User: A loop tryptophan, alongside a helix bearing leucines and a phenylalanine, marks this site on an antirestriction protein from Gilvimarinus.

The target is: MQSNAAEVQPVTAEAVPTEERVDTLPSFFPSCYLEFELMVFDVARTISKTYQGVSGYWQFYRLSNGGFYMAPHCDGEFEVTIPFGNGFRGSLSADAFGVAVTLYAYCFIAEKFQDADLADHYARLYDYMSDHKEAGSIWQAID

The starting minibinder is: MDLEKKIKYSDAEKDFLEENNISLQMMIDFAKYDFGYPEELEELSDEELQEYMDEALDIVIEFFQ

Predicted starting complex, target first:
């Protein structure tokens, strides 16, 4: 067993090039990638009215630990209100918003499909979030 | 103006969406944010919008085959 405490490396994110998008989600979630992506957009619409003013595709990100998230491709900030949970109200960057939304999508889809791989992806993205500049705000949104 | 009112899917296509619990709003979100057009869907002509939405539905149908 390898110790996590002795060699903690920051999890990094790499943007998926546009030409690779069509194969990316199927490679991560071969049995549910469409349901996953639809859930991401549905969560985003539910928790932020600011999101409705965003145009353009969401950027996909591969994580160095094998995880995945997606986020709006813009420089704006999103006002977030979580109506179905902890009552979080706050502002997140587009990147942090994507992290929070993706974490929720993993939870909701994992309940629906009872898929252990989705729980692993939640954990991998949670690890990325823990070192994020906005970790505190993301953590409060998803708690 | 509500994009949902501009988009025309056949009765068979609407039945498909309903059977799979996919709303028309979910289709709009998929088309808008998965392909990532550089412009807003609201700025497309009716014909361009319909072509784009037909392509989006083809992808979704292929997934559920």
């Amino acid at each position: 067993m390898q110790s996590n405490a002795a060699e903690v490396q920051p999890v990094t994110a790499e943007a998926v090039p546009t030409e690779e998008r069509v194969d990316t989600l199927p490679s991560f979630f071969p049995s549910c990638y469409l349901e996953f992506e639809l859930m991401v957009f549905d969560v985003a619409r539910t928790i932020s009215k600011t999101y409705q003013g965003v145009s353009g595709y969401w950027q996909f990100y591969r994580l160095s630990n094998g995880g995945f998230y997606m986020a709006p491709h813009c420089d704006g900030e999103f006002e977030v209100t979580i109506p179905f949970g902890n009552g979080f109200r706050g502002s997140l960057s587009a990147d942090a918003f994507g992290v929070a939304v993706t974490l929720y999508a993993y939870c909701f889809i994992a309940e629906k499909f009872q898929d252990a791989d989705l729980a692993d992806h939640y954990a991998r993205l949670y690890d990325y979030m823990s070192d994020h500049k906005e970790a505190g705000s993301i953590w409060q949104a998803i708690d | 103006m509500d994009l949902e009112k501009k988009i025309k899917y056949s009765d068979a296509e609407k039945d498909f969406l309903e059977e799979n619990n996919i709303s028309l709003q979910m289709m709009i979100d998929f088309a808008k944010y998965d392909f990532g057009y550089p412009e807003e869907l609201e700025e497309l002509s009716d014909e361009e919008l319909q072509e784009y939405m037909d392509e989006a539905l083809d992808i979704v149908i292929e997934f559920f085959q």

How should I read the results of changing the binder?

Reply: Structures and outcomes alike are computed, so they reflect a model's judgment of the interface rather than measured binding. Each variant is built on and compared with the best design so far, the template.

User: What does G36K do, in the loop after the binder's third helix?

Reply: Predicted affinity decreases. Gly36 grazes target Gly56 and Tyr57, while the lysine variant cannot be placed reliably. A long side chain may not suit this turn.

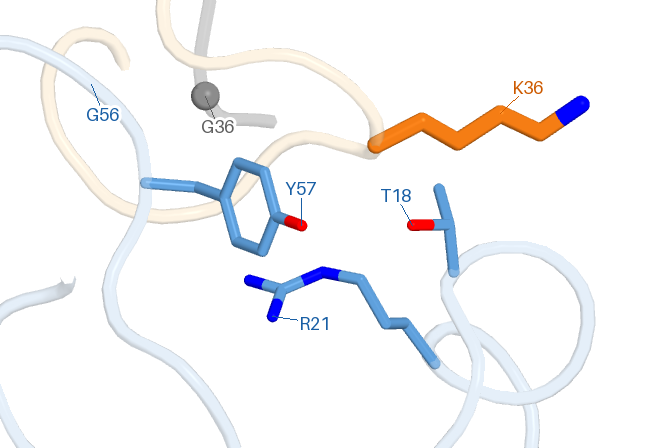
G36K laid onto the template's pose, with the old side chain gray, the new one orange, and target Thr18, Arg21, Gly56 and Tyr57 blue. These views use one predicted model apiece and draw its polar contacts as dashes; the description keeps to bonds found in a majority of the models.

User: And Y37R, next door?

Reply: Predicted affinity is about the same, so the template stays. A faint contact with target Gly56 gives way to one with Tyr57. Binder Asp34 and Pro38 gain packing against target Phe41 and Tyr57 respectively, while binder Met26 leaves target Leu38. These shifts may cancel.

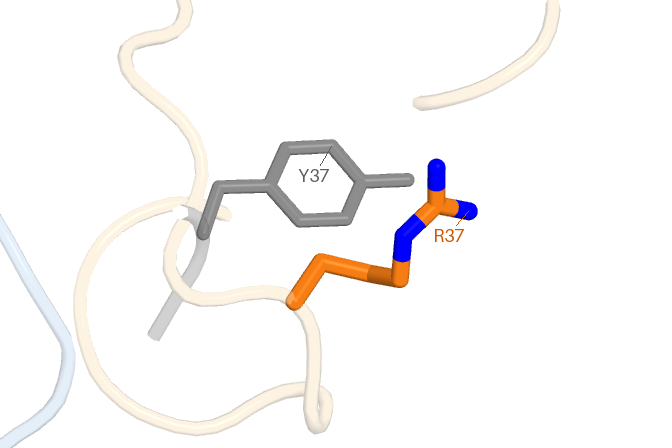
Y37R, with no target residue near enough to draw.

User: What about D34I, in the third helix?

Reply: It decreases predicted affinity. Asp34 lies against target Glu37, and its backbone hydrogen-bonds to target Arg21. Removing one of two neighboring negative charges looks attractive, yet the variant has no dependable pose. Perhaps branched isoleucine disturbs the helix end.

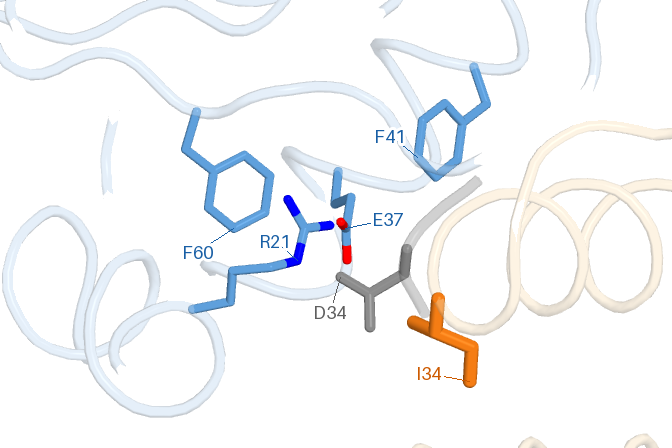
D34I laid onto the template's pose, beside target Arg21, Glu37, Phe41 and Phe60.

User: How does F30A fare, one turn earlier?

Reply: There is a decrease in predicted affinity. Phe30 covers target Leu34, Glu37 and Leu38. Alanine is probably too small for this largely hydrophobic patch, and the binding mode becomes uncertain.

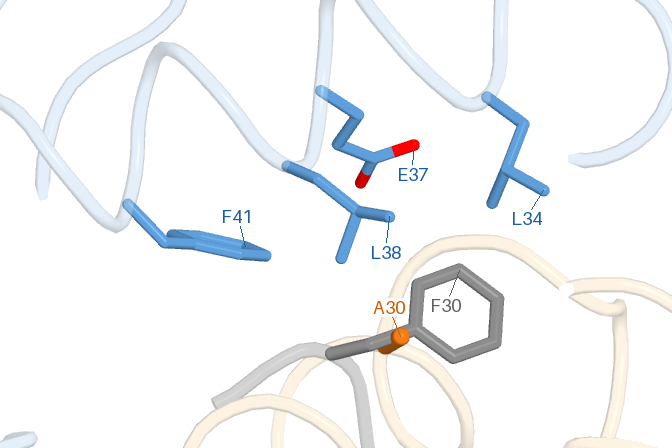
F30A with target Leu34, Glu37, Leu38 and Phe41.

User: And Y33I, on the same helix?

Reply: Predicted affinity decreases. Binder Tyr33 nestles against target Phe41, Tyr51 and Trp58, the loop tryptophan, and hydrogen-bonds to the backbones of Val54 and Trp58. The variant finds no convincing placement, suggesting that isoleucine cannot replace a flat ring among these aromatics.

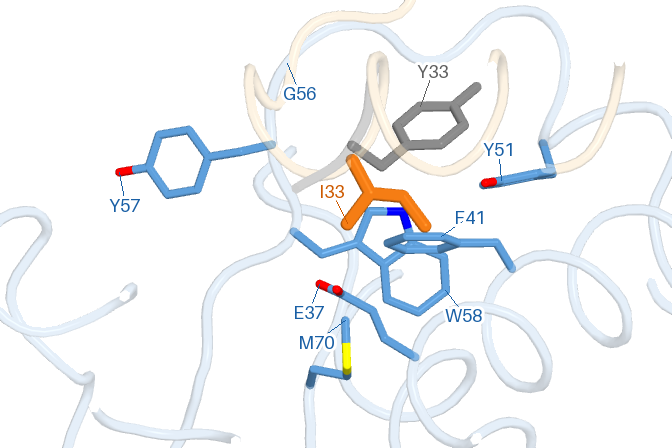
Y33I laid onto the template's pose, near target Phe41, Tyr51 and Trp58.

User: What happens with G36A in the loop?

Reply: The substitution decreases predicted affinity. The light contacts with target Gly56 and Tyr57 give way to an uncertain pose. Since both alanine and lysine fare poorly, the loop may need glycine's tiny size or backbone freedom.

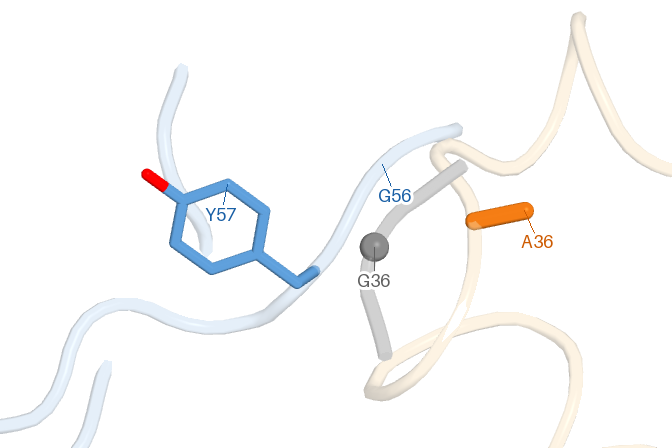
G36A laid onto the template's pose, beside target Gly56 and Tyr57.

User: What about F63Y, in the fourth helix?

Reply: Predicted affinity increases greatly, and this variant becomes the template. Phe63 rests against target Cys32, Tyr33, Leu34 and Glu35. Tyrosine keeps that packing, except with Cys32, and adds hydrogen bonds to Glu35 and the backbone of target Ser31. Its hydroxyl likely explains the gain by engaging the polar rim of the patch.

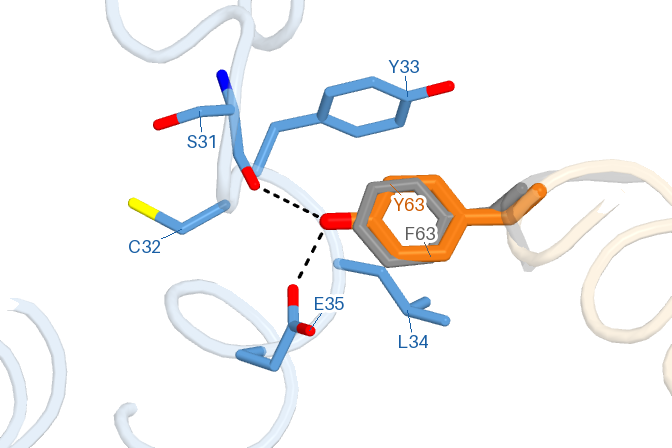
F63Y with target Ser31, Cys32, Tyr33, Leu34 and Glu35.

User: And M1N+Y37P+E39Y, all in loops?

Reply: Together they increase predicted affinity, and all are carried forward. Binder Glu39 only brushes target Ser55, and none of the new residues makes a steady contact, so contacts do not explain the gain. Proline might stiffen the loop, but no single substitution can be credited.

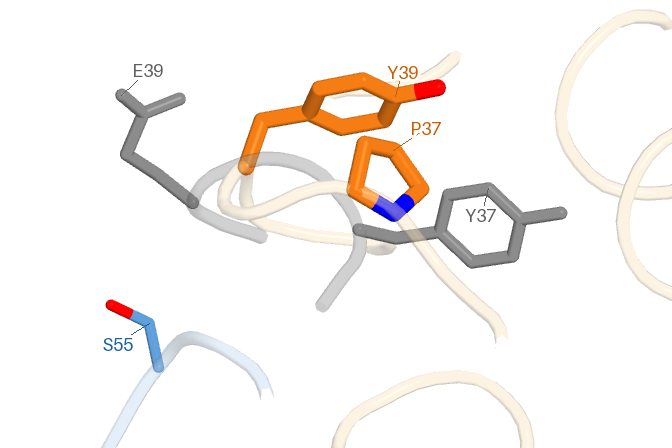
Y37P+E39Y with target Ser55.

User: What does I22L+F30L+Y33F do, in and just before the third helix?

Reply: Predicted affinity decreases sharply. Leu22 only skims target Leu38, where isoleucine packs. Leu30 keeps target Leu34 but loses Leu38. Phe33 stays among the aromatics and adds contacts with target Arg21, Gly56 and Tyr57, but lacks the hydrogen bonds to Val54 and Trp58. Any of these conservative substitutions could contribute.

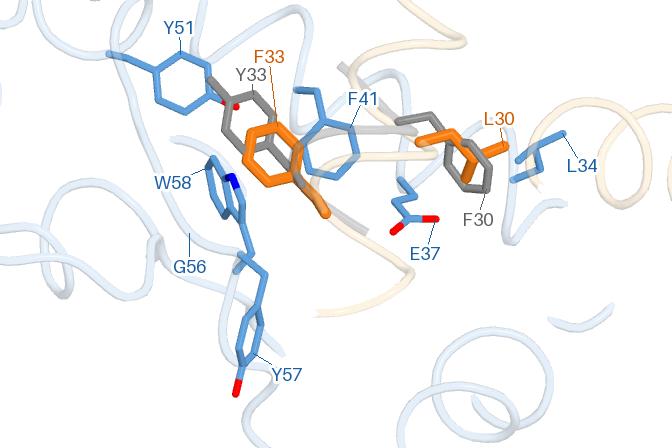
F30L+Y33F with target Leu34, Glu37, Phe41, Tyr51 and Trp58.

User: How about I61K, in the fourth helix?

Reply: Predicted affinity is essentially unchanged, and the template keeps isoleucine. Neither side chain engages the target consistently.

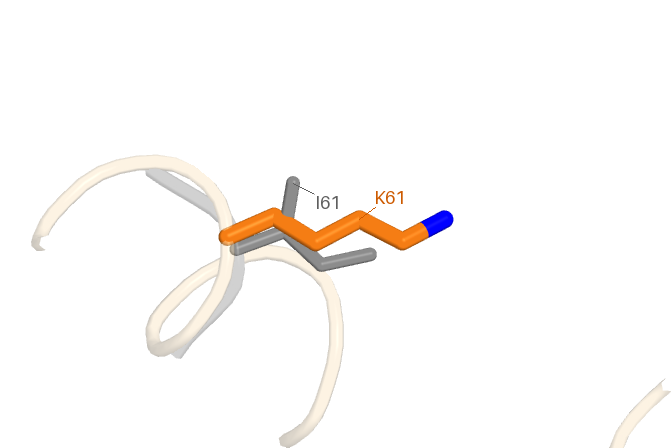
I61K, with no target residue close enough to show.

User: And L41F, in the loop after the third helix?

Reply: This increases predicted affinity and joins the template. Neither leucine nor phenylalanine holds a contact with the target, so the effect may be indirect, perhaps through packing within the binder.

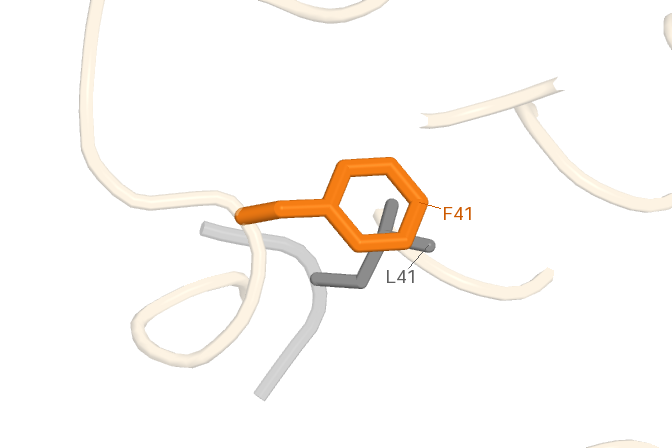
L41F, with no target residue within drawing range.

User: What follows from D29T, in the third helix?

Reply: A large decrease in predicted affinity. Threonine still leans on target Phe41 but loses aspartate's salt bridge to target Arg45. That charge pair appears to outweigh the new packing of binder Met26 and Phe64 against target Asp42 and Glu35 respectively.

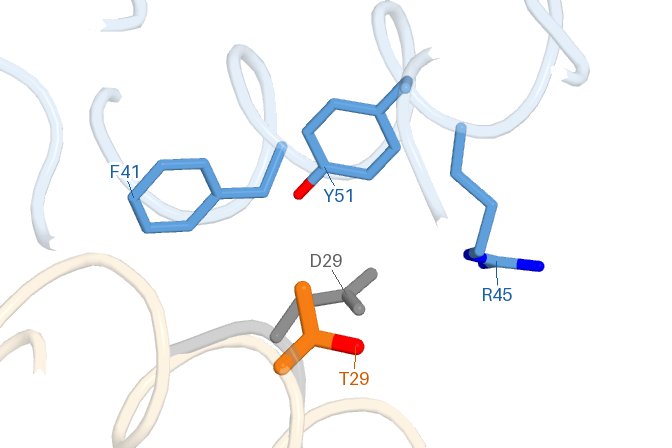
D29T with target Phe41, Arg45 and Tyr51.

User: And Y63R, in the fourth helix?

Reply: Predicted affinity decreases steeply. Arginine keeps packing against target Tyr33 and Leu34, but loses the hydrogen bonds to Ser31 and Glu35. Despite its charge, it forms no salt bridge with Glu35, which binder Phe64 now touches. Tyrosine's rigid ring probably positions a donor better than a flexible chain can.

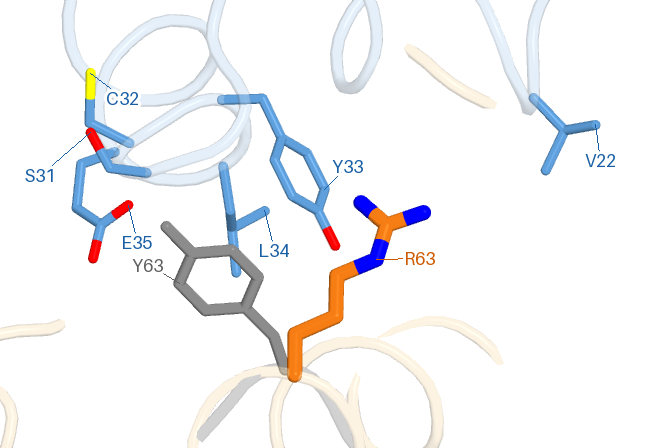
Y63R with target Ser31, Tyr33, Leu34 and Glu35.

User: What about Q25D+F30M+Y33R, along the third helix?

Reply: The combination greatly decreases predicted affinity. In the template, Gln25 meets target Arg45, Phe30 covers the leucine patch, and Tyr33 sits in the aromatic cluster. The variant has no trustworthy pose, and the three effects cannot be separated here.

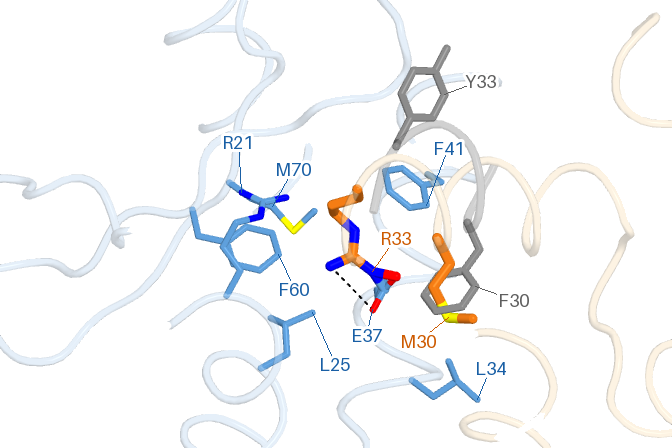
F30M+Y33R with target Arg21, Leu34, Glu37 and Phe41.

User: And Y33R alone?

Reply: Predicted affinity decreases by a wide margin. Arginine gains a salt bridge to target Glu37 and keeps the Phe41 contact and the backbone bond to Trp58, but loses packing against Tyr51 and Trp58. Binder Lys32 reaches target Gly56, while binder Asp34 loses target Arg21 and Glu37. As with isoleucine, the missing ring seems costly.

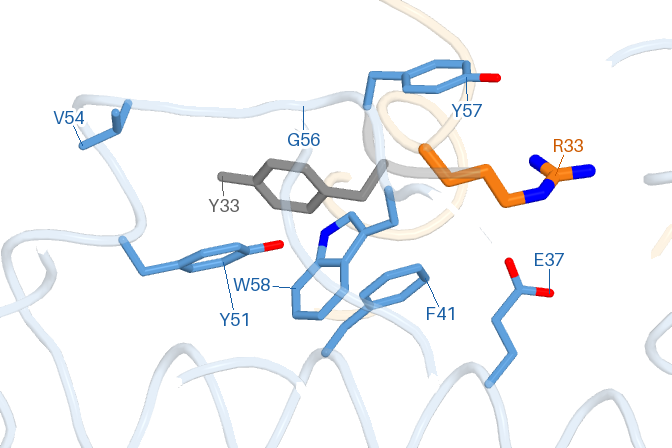
Y33R with target Glu37, Phe41, Tyr51 and Trp58.

User: What does I61K do on the current template?

Reply: Here predicted affinity increases, and lysine is kept. Neither residue has a lasting target contact, leaving the gain unexplained. This template differs from the earlier one only by L41F, so the contrast could reflect context or variation between predictions.

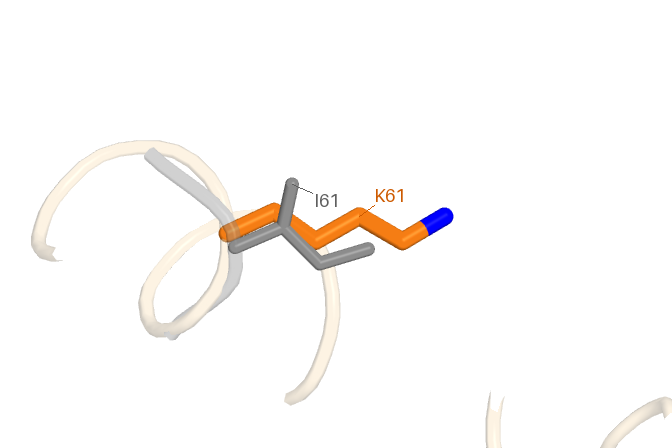
I61K, with no target residue near enough to appear.

User: Which design is best overall?

Reply: The one carrying M1N+Y37P+E39Y+L41F+I61K+F63Y: NDLEKKIKYSDAEKDFLEENNISLQMMIDFAKYDFGPPYEFEELSDEELQEYMDEALDIVKEYFQ

Its predicted affinity is far above that of the start, and its interface is modelled with confidence.

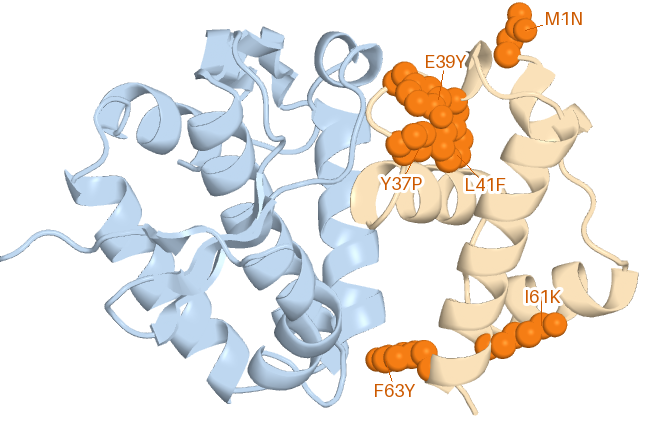
The final complex, with the target pale blue, the binder pale orange and side chains differing from the start as orange spheres.

User: What does this target want from a binder?

Reply: The predictions favor three aromatic anchors on the binder: Phe30 over target Leu34 and Leu38; Tyr33 among target Phe41, Tyr51 and Trp58; and Tyr63, hydrogen-bonded to target Ser31 and Glu35. They also favor acidic Asp29 opposite target Arg45.

Around these, the binder's hydrophobic Ile22, Met26, Val60 and Phe64 cover the two leucines. In the final model, binder Pro37 and Glu40 hydrogen-bond to target Gly56 and Ser55 respectively, while binder Phe41 and Lys61 seem to help without steady contact.

The predictions favor keeping the binder's Gly36 free of a side chain and its Asp34 over isoleucine, despite the nearby like charge. They disfavor shrinking the aromatic anchors, trading either anchoring tyrosine for arginine, and removing the charge that pairs with target Arg45.